Designing a minibinder against YhfA

The target is protein YhfA from Pseudomonadota: MKANVKWIDKMQLMGTSETGHGILMDGDRNGIAASPMEVVLMGMGACSTIDVVDILKTGRQNILGCEVDLTSERAPEPPRVFTKINAHFIVSGTDLNEKKVKRAVELSMEKYCSVAKMLEKAAEITSSYEIVVK

The starting binder is: MTMEELVEKAEELLEELEEILIEKGYDAEEYTRLLMYVADDLKYYVNNGDDEDEEEIYDFIEDLIDALEDAIEELQ

The predicted pose of the binder on its target:
């Protein structure tokens, strides 16, 4: 896998994937895009959400929505790495089986989410879920 | 069908899907993920079913069989 990151101006950065897709990033918290650390956090959330949705569809669950609320703690000293990350999944659908939802979250976070498996070597990663009836 | 027969059917379909993926090399990422998820869930339900309702586990495995049959049909 290859990617490119180019400094644009100020603290603005353009990332380009090998497949030609772009993501703007900004090191300034008052800037115009997500920070590099926010992109890492969102990358874990996206990776795990793909797994959860796929696993639930494979388990024949009628899923209508899935989002993940990510919260983190960072070390107080530079380089201020993530020390804890919680992934709270909000799953919606009709007639969802809670055992299958719990299993999907566990299977993703403990085994299949590549980003979570990488990050857990440096930070404590926890997960939780709730089911919203629609 | 007995639980043992249902598990055997799921395992046979897993082997069939794997053979198709090896032969065709078709969008291996998506169907390879499905293969892996089903294999892990089947193993989980069989190994951890002692604390679960057997009828419920039976239904879960039937859902996995349906997913496998759909994937095989889509690839043919």
């Amino acid at each position: 896998m290859k990617a490119n990151v180019k400094w644009i101006d100020k603290m603005q950065l353009m990332g380009t994937s090998e497949t030609g897709h772009g993501i703007l990033m900004d090191g300034d918290r008052n800037g115009i895009a997500a920070s590099p650390m926010e992109v890492v956090l969102m990358g874990m959330g996206a990776c795990s959400t793909i797994d959860v949705v796929d696993i639930l569809k494979t388990g024949r669950q009628n899923i209508l929505g899935c989002e993940v609320d990510l919260t983190s703690e960072r070390a107080p000293e530079p380089p201020r790495v993530f020390t804890k990350i919680n992934a709270h999944f909000i799953v919606s659908g009709t007639d969802l089986n809670e055992k299958k939802v719990k299993r999907a979250v566990e299977l993703s976070m403990e085994k299949y989410c590549s980003v979570a498996k990488m990050l857990e070597k440096a930070a404590e990663i926890t997960s939780s879920y709730e089911i919203v009836v629609k | 069908m007995t639980m043992e027969e249902l598990v055997e059917k799921a395992e046979e379909l897993l082997e069939e899907l794997e053979e198709i993926l090896i032969e065709k090399g078709y969008d291996a990422e998506e169907y390879t993920r499905l293969l892996m998820y089903v294999a892990d869930d089947l193993k989980y339900y069989v190994n951890n079913g002692d604390d679960e309702d057997e009828e419920e586990i039976y239904d879960f495995i039937e859902d996995l069989i349906d997913a496998l049959e759909d994937a095989i049909e889509e690839l043919q």

Every structure and binding outcome here is a computed prediction, and none has been measured.

Could A67->T give the binder a tighter predicted hold on the target?

Prediction: No, a far looser hold. Binder A67, in helix 3, only grazes target T58 and R60. With threonine there, the complex cannot be modelled reliably, leaving no contacts to explain the drop. The starting design remains the incumbent, the best so far, on which the next variant is built.

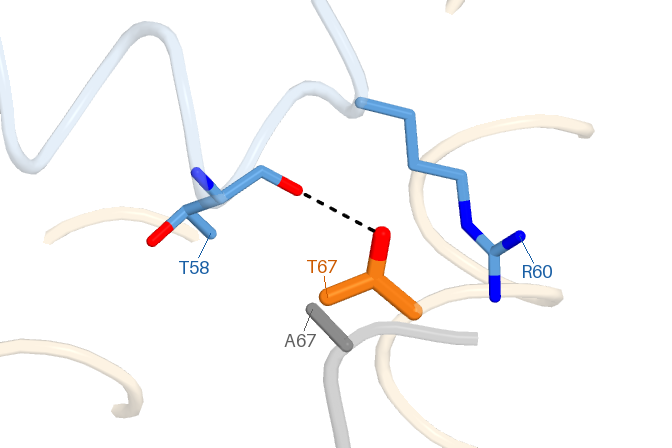
A67->T is shown near target T58 and R60, with the old side chain gray, the new one orange and target residues blue. Only one of the repeated predictions is pictured each time, with dashes for its possible hydrogen bonds; the text goes by what most predictions agree on, which may be fewer bonds.

Which tag fits the E52->Y + A67->T variant: better, worse or tie?

Prediction: Better. Binder loop residue 52 trades a salt bridge with target K99 for tyrosine packing against that lysine. T67 nestles against target T58 and hydrogen-bonds to its backbone. Binder E56 loses a hydrogen bond to target N97, and binder D66 a backbone hydrogen bond to target R60. Since A67->T alone fares badly, Y52 makes the difference between these variants, though whether T67 helps alongside it is unknown. Both enter the incumbent.

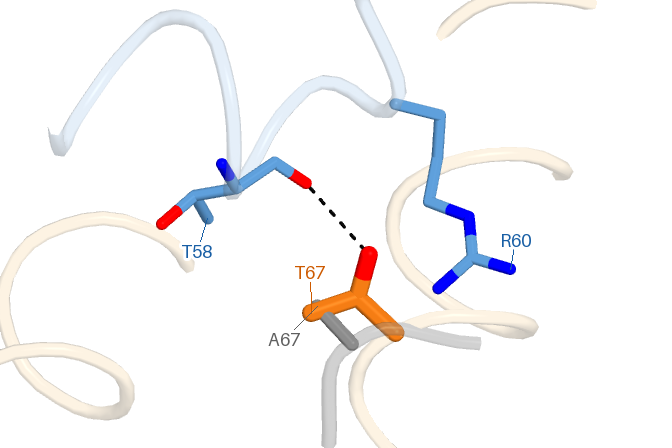
A67->T is shown with target T58 and R60.

Does D41->L make this a better binder in the model?

Prediction: Yes, a far better one. In helix 2, binder D41 forms a salt bridge with target R103, whereas leucine rests against target I55 and L107. Covering these nonpolar side chains probably repays the loss of both that bridge and a backbone hydrogen bond between binder D40 and target R103. L41 joins the incumbent.

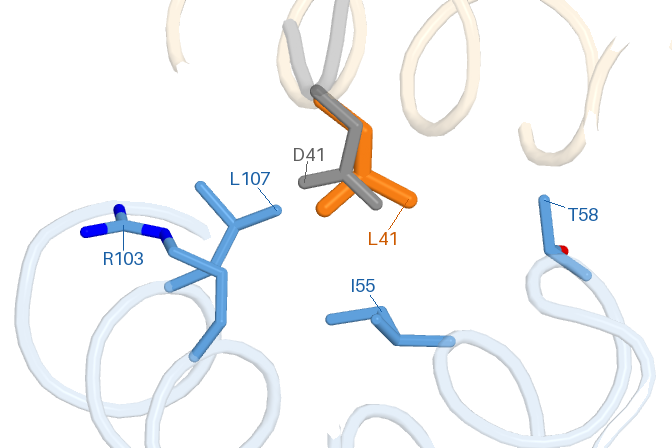
D41->L is shown with target I55, T58, R103 and L107.

Could E56->A + D70->V tighten the modelled hold?

Prediction: No, the hold is looser. In helix 3, binder E56 lies along target K99 and pairs with its charge, while D70 forms a salt bridge with target R60. Alanine keeps no stable contact, and valine only brushes R60. Losing acidic partners for these basic residues is the likely cost, though each substitution's share is unknown. The incumbent stays.

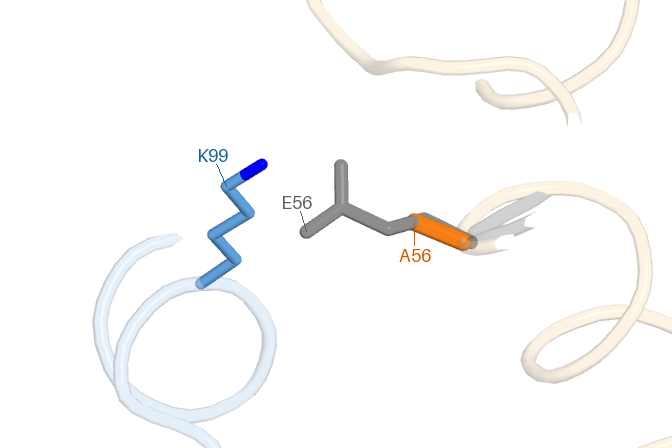
E56->A is shown with target K99.

Is the M36->V + Y37->Q + D40->Y + F60->Y variant best tagged better, worse or tie?

Prediction: Worse, by a wide margin. In the incumbent, binder M36, Y37 and D40 on helix 2 all touch target Y112. Y37 also hydrogen-bonds to target D51, D40 forms a salt bridge with target K111, and F60 on helix 3 leans on target N97 and K100. The variant has no trustworthy placement on the target. Disturbing so much of the interface plausibly explains this, but no single substitution can be blamed, and none is kept.

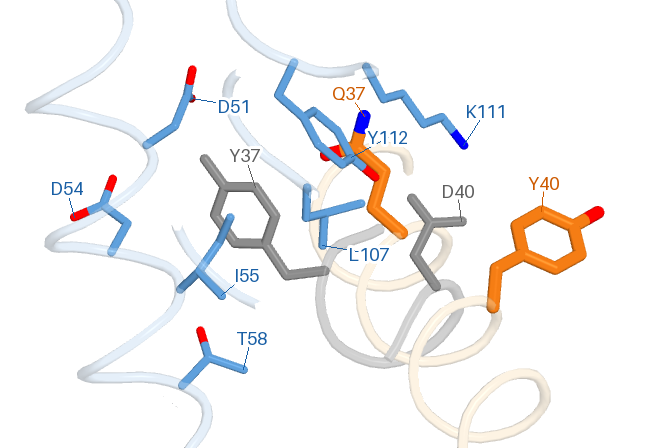
Y37->Q + D40->Y, laid onto the earlier design's pose, is shown with target D51, D54, I55, T58, L107, K111 and Y112.

Does L34->R + D51->W improve predicted binding?

Prediction: No, it makes a far worse binder. Binder L34 in helix 2 has no lasting target contact, and arginine there only skims target T58. The binder's loop residue 51 hardly reaches target K99 as either aspartate or tryptophan. These faint contacts do not explain the decline. The incumbent is unchanged.

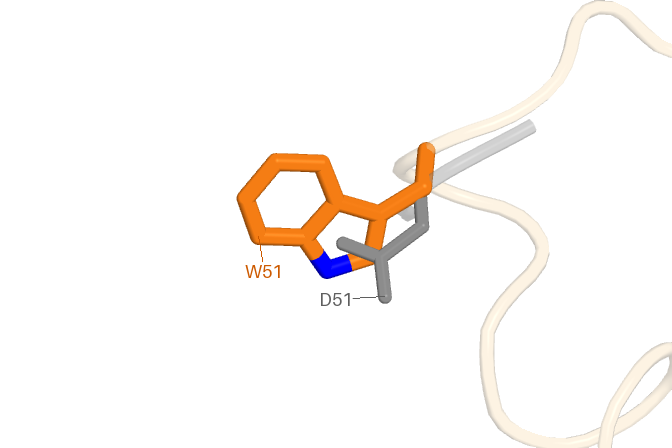
D51->W is shown, with no target residue close enough to draw.

Could M36->S + D51->E give the binder a tighter predicted hold?

Prediction: Yes, a tighter hold. Binder S36 preserves methionine's packing and backbone hydrogen bond with target Y112, and adds another hydrogen bond to it, as a hydroxyl side chain can. Binder E51, one carbon longer than aspartate, goes from grazing target K99 to forming a salt bridge with target K102. Either gain could be responsible, and both substitutions are carried forward.

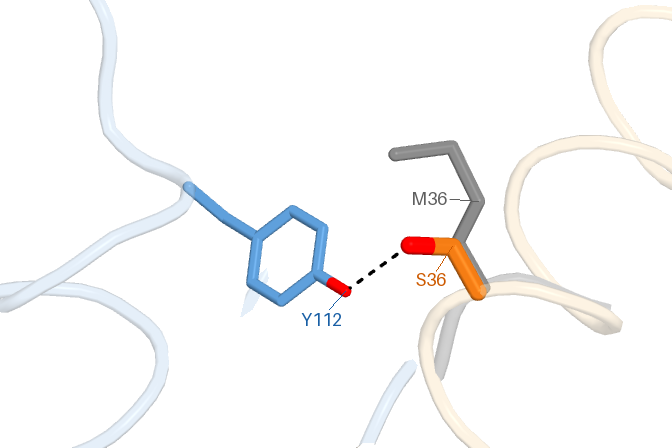
M36->S is shown with target Y112.

Which tag suits the R33->K + F60->R variant: better, worse or tie?

Prediction: Worse, and greatly so. Binder R33 in helix 2 forms salt bridges with target D51 and D54, while F60 sits against target N97 and K100. The variant yields no dependable bound structure. Lysine may span the acids less well than arginine's broad charged group, and arginine at 60 may be repelled by the basic surface around target K100, but neither is tested alone. The incumbent stands.

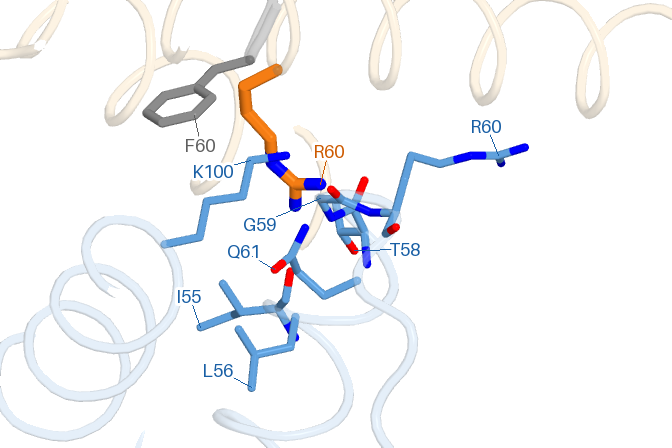
F60->R, laid onto the earlier design's pose, is shown with target I55, L56, T58, G59, R60, Q61 and K100.

Does T2->S + L13->R + V38->A + D53->S make this a better binder in the model?

Prediction: Yes, it does. Binder positions 2 and 53 in loops and 13 in helix 1 have no regular target contact before or after, and 38 in helix 2 still only brushes target T58. Elsewhere, binder L64 now settles against target T58, while binder E51 comes near the like charge of target E106. A small shift in fit may be involved, but the substituted residues' own contacts do not explain the gain. All four enter the incumbent.

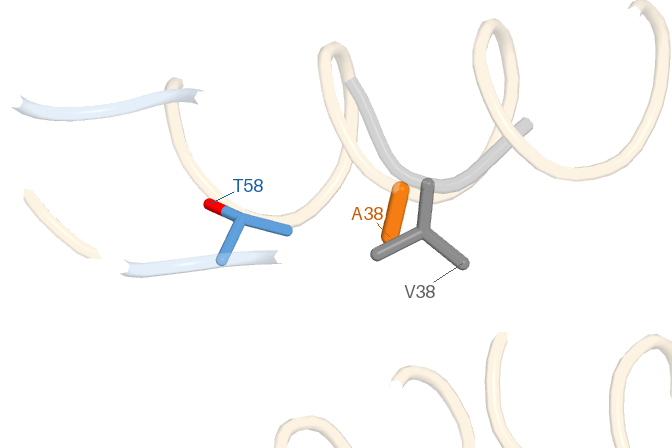
V38->A is shown with target T58.

Could E56->K strengthen the computed hold on the target?

Prediction: No, the hold is far looser. Binder E56's salt bridge and packing with target K99 vanish, and lysine finds no stable partner. Binder E51 gains a backbone hydrogen bond with K99 but loses its bridge to target K102, and hydrogen bonds from binder S36 to target Y112 and binder Y44 to target R103 are lost. Together with the earlier alanine variant, this suggests that position 56 needs a negative charge facing K99. The incumbent keeps E56.

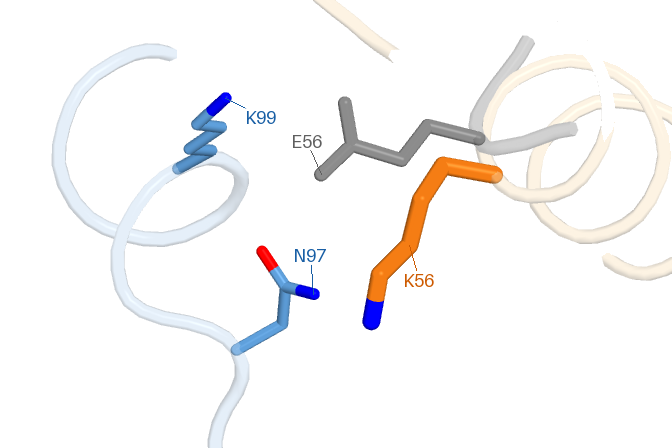
E56->K is shown with target N97 and K99.

How should the Y45->R variant be tagged: better, worse or tie?

Prediction: Worse, by a long way. Binder Y45 in helix 2 makes only glancing contact with target K100, yet with arginine no credible complex emerges. Positive charge beside that lysine may be unwelcome, or the tyrosine may support the binder's own fold; the contacts do not settle it. Y45 stays.

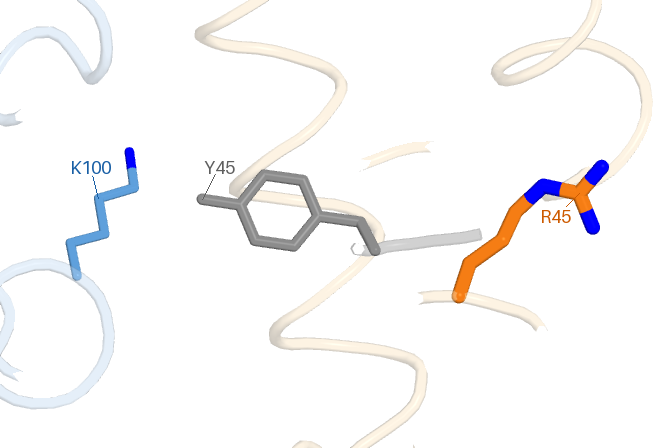
Y45->R is shown with target K100.

Does M3->V + L35->H make for a better predicted binder?

Prediction: No, it is about the same. Neither binder position, 3 in helix 1 or 35 in helix 2, engages the target before or after. Binder E51 loses its bridge to target K102 but also leaves the like-charged E106, and gains a backbone hydrogen bond with target K99, which binder F60 now touches too. These shifts may cancel out. The incumbent is retained.

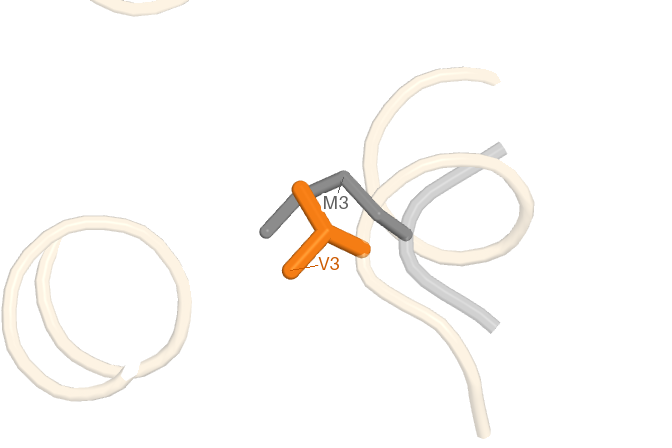
M3->V is shown, with no target residue near enough to draw.

Could E30->K + L35->H give the binder a tighter modelled hold?

Prediction: No, the hold stays similar. Both binder positions lie in helix 2 and make no sustained target contact with either side chain. That is probably why even a charge reversal at 30 is tolerated. Neither substitution is adopted.

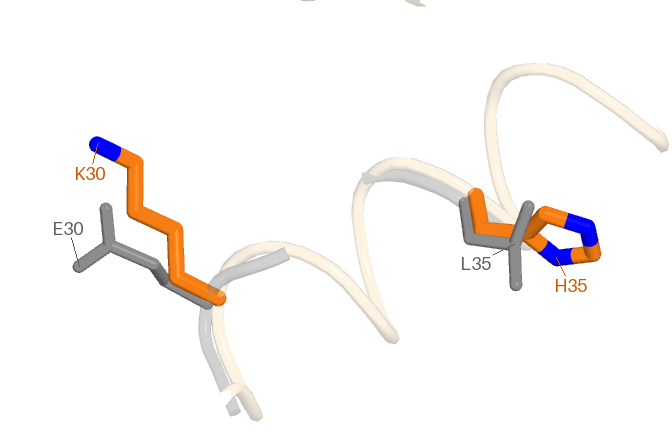
E30->K + L35->H is shown, with no target residue within drawing range.

Which tag belongs on the L34->F + D40->E + Y45->N + Y52->K variant: better, worse or tie?

Prediction: Worse, and markedly so. In the incumbent, binder L34 and Y45 lightly touch target T58 and K100 respectively, D40 fits among target L107, K111 and Y112, and Y52 rests on target K99. The variant's position on the target is too uncertain to give contacts. A longer acid at 40 might misalign that network, and lysine at 52 might repel K99, but the effects cannot be separated. The incumbent holds.

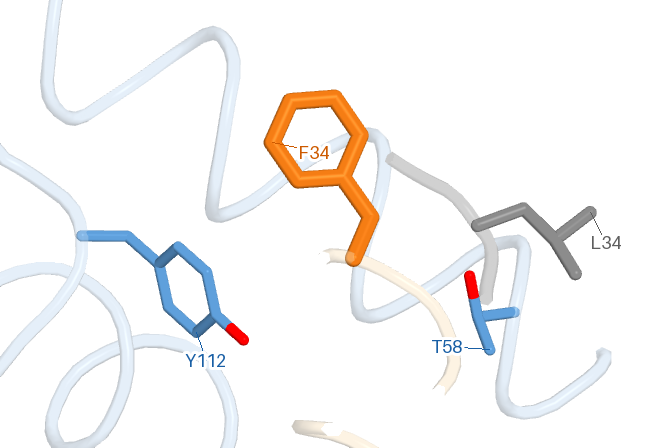
L34->F, laid onto the earlier design's pose, is shown with target T58 and Y112.

Does E12->S improve the binder in the model?

Prediction: No, it is essentially no different. Binder position 12 in helix 1 has no persistent target contact as glutamate or serine, so removing its charge apparently costs the interface little. The incumbent keeps E12.

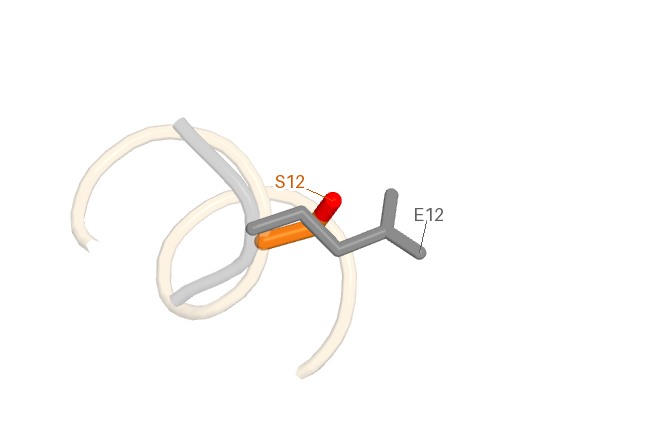
E12->S is shown, with no target residue close enough to include.

Could V7->A + L34->I tighten the predicted hold?

Prediction: No, the hold stays similar. Binder position 7 in helix 1 remains out of contact, and isoleucine at 34, nonpolar and the same size as leucine, skims target T58 just as before. Binder S36 loses a hydrogen bond to target Y112 and binder D66 stops leaning on target R60, at no evident cost. The incumbent remains.

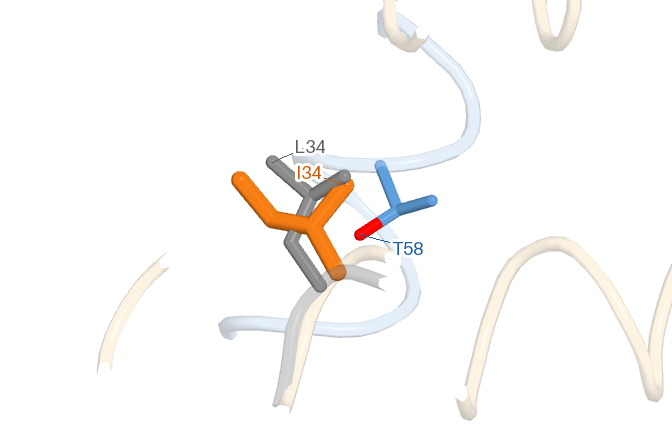
L34->I is shown with target T58.

Is the D40->N variant best tagged better, worse or tie?

Prediction: Worse. Like aspartate, binder N40 lies against target L107 and K111 and hydrogen-bonds to target Y112. It loses the salt bridge with K111, however, along with packing against Y112. Because the side chains are so close in shape, the negative charge is probably what matters. D40 stays.

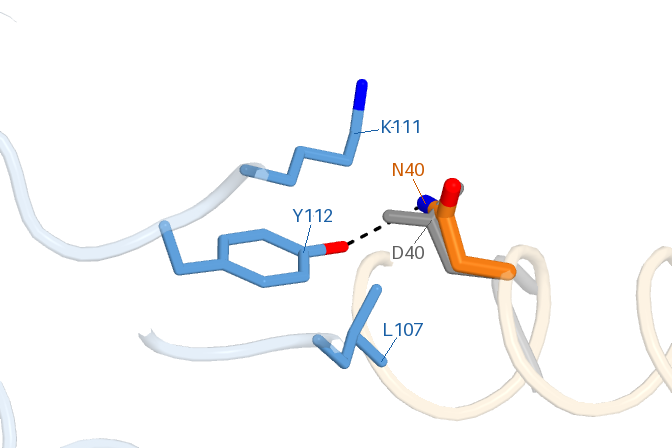
D40->N is shown with target L107, K111 and Y112.

The best design overall carries T2->S + L13->R + M36->S + V38->A + D41->L + D51->E + E52->Y + D53->S + A67->T. It is predicted to bind far better than the starting design, through a confidently modelled interface.

Its sequence is: MSMEELVEKAEERLEELEEILIEKGYDAEEYTRLLSYAADLLKYYVNNGDEYSEEEIYDFIEDLIDTLEDAIEELQ

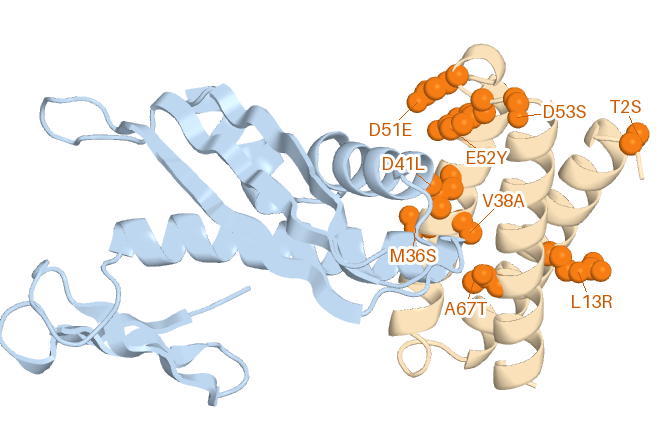
The whole final complex is shown with the target pale blue, the binder pale orange and side chains that differ from the start as orange spheres.

Against YhfA, the predictions favor a nonpolar anchor surrounded by well-matched charges. On binder helix 2, the clearest evidence supports leucine at 41, covering target I55 and L107, and aspartate at 40, pairing with target K111. The best design also presents S36 and Y37 to target Y112, Y44 to target R103, and R33 to target D51 and D54, though none of these is tested alone.

In the loop and helix 3, the predictions favor tyrosine at 52 and an acid at 56, both facing target K99. With less direct support, they favor acids at 51, 63 and 70 for target K102, K100 and R60 respectively, phenylalanine at 60 against target N97 and K100, and L64 and T67 against target T58.

They argue against neutralizing binder D40, placing positive charge at 45 or 56, and introducing T67 without Y52. Binder positions 3, 7, 12, 30 and 35 tolerate the substitutions tried, but sparse target contact does not guarantee that a residue can be changed freely.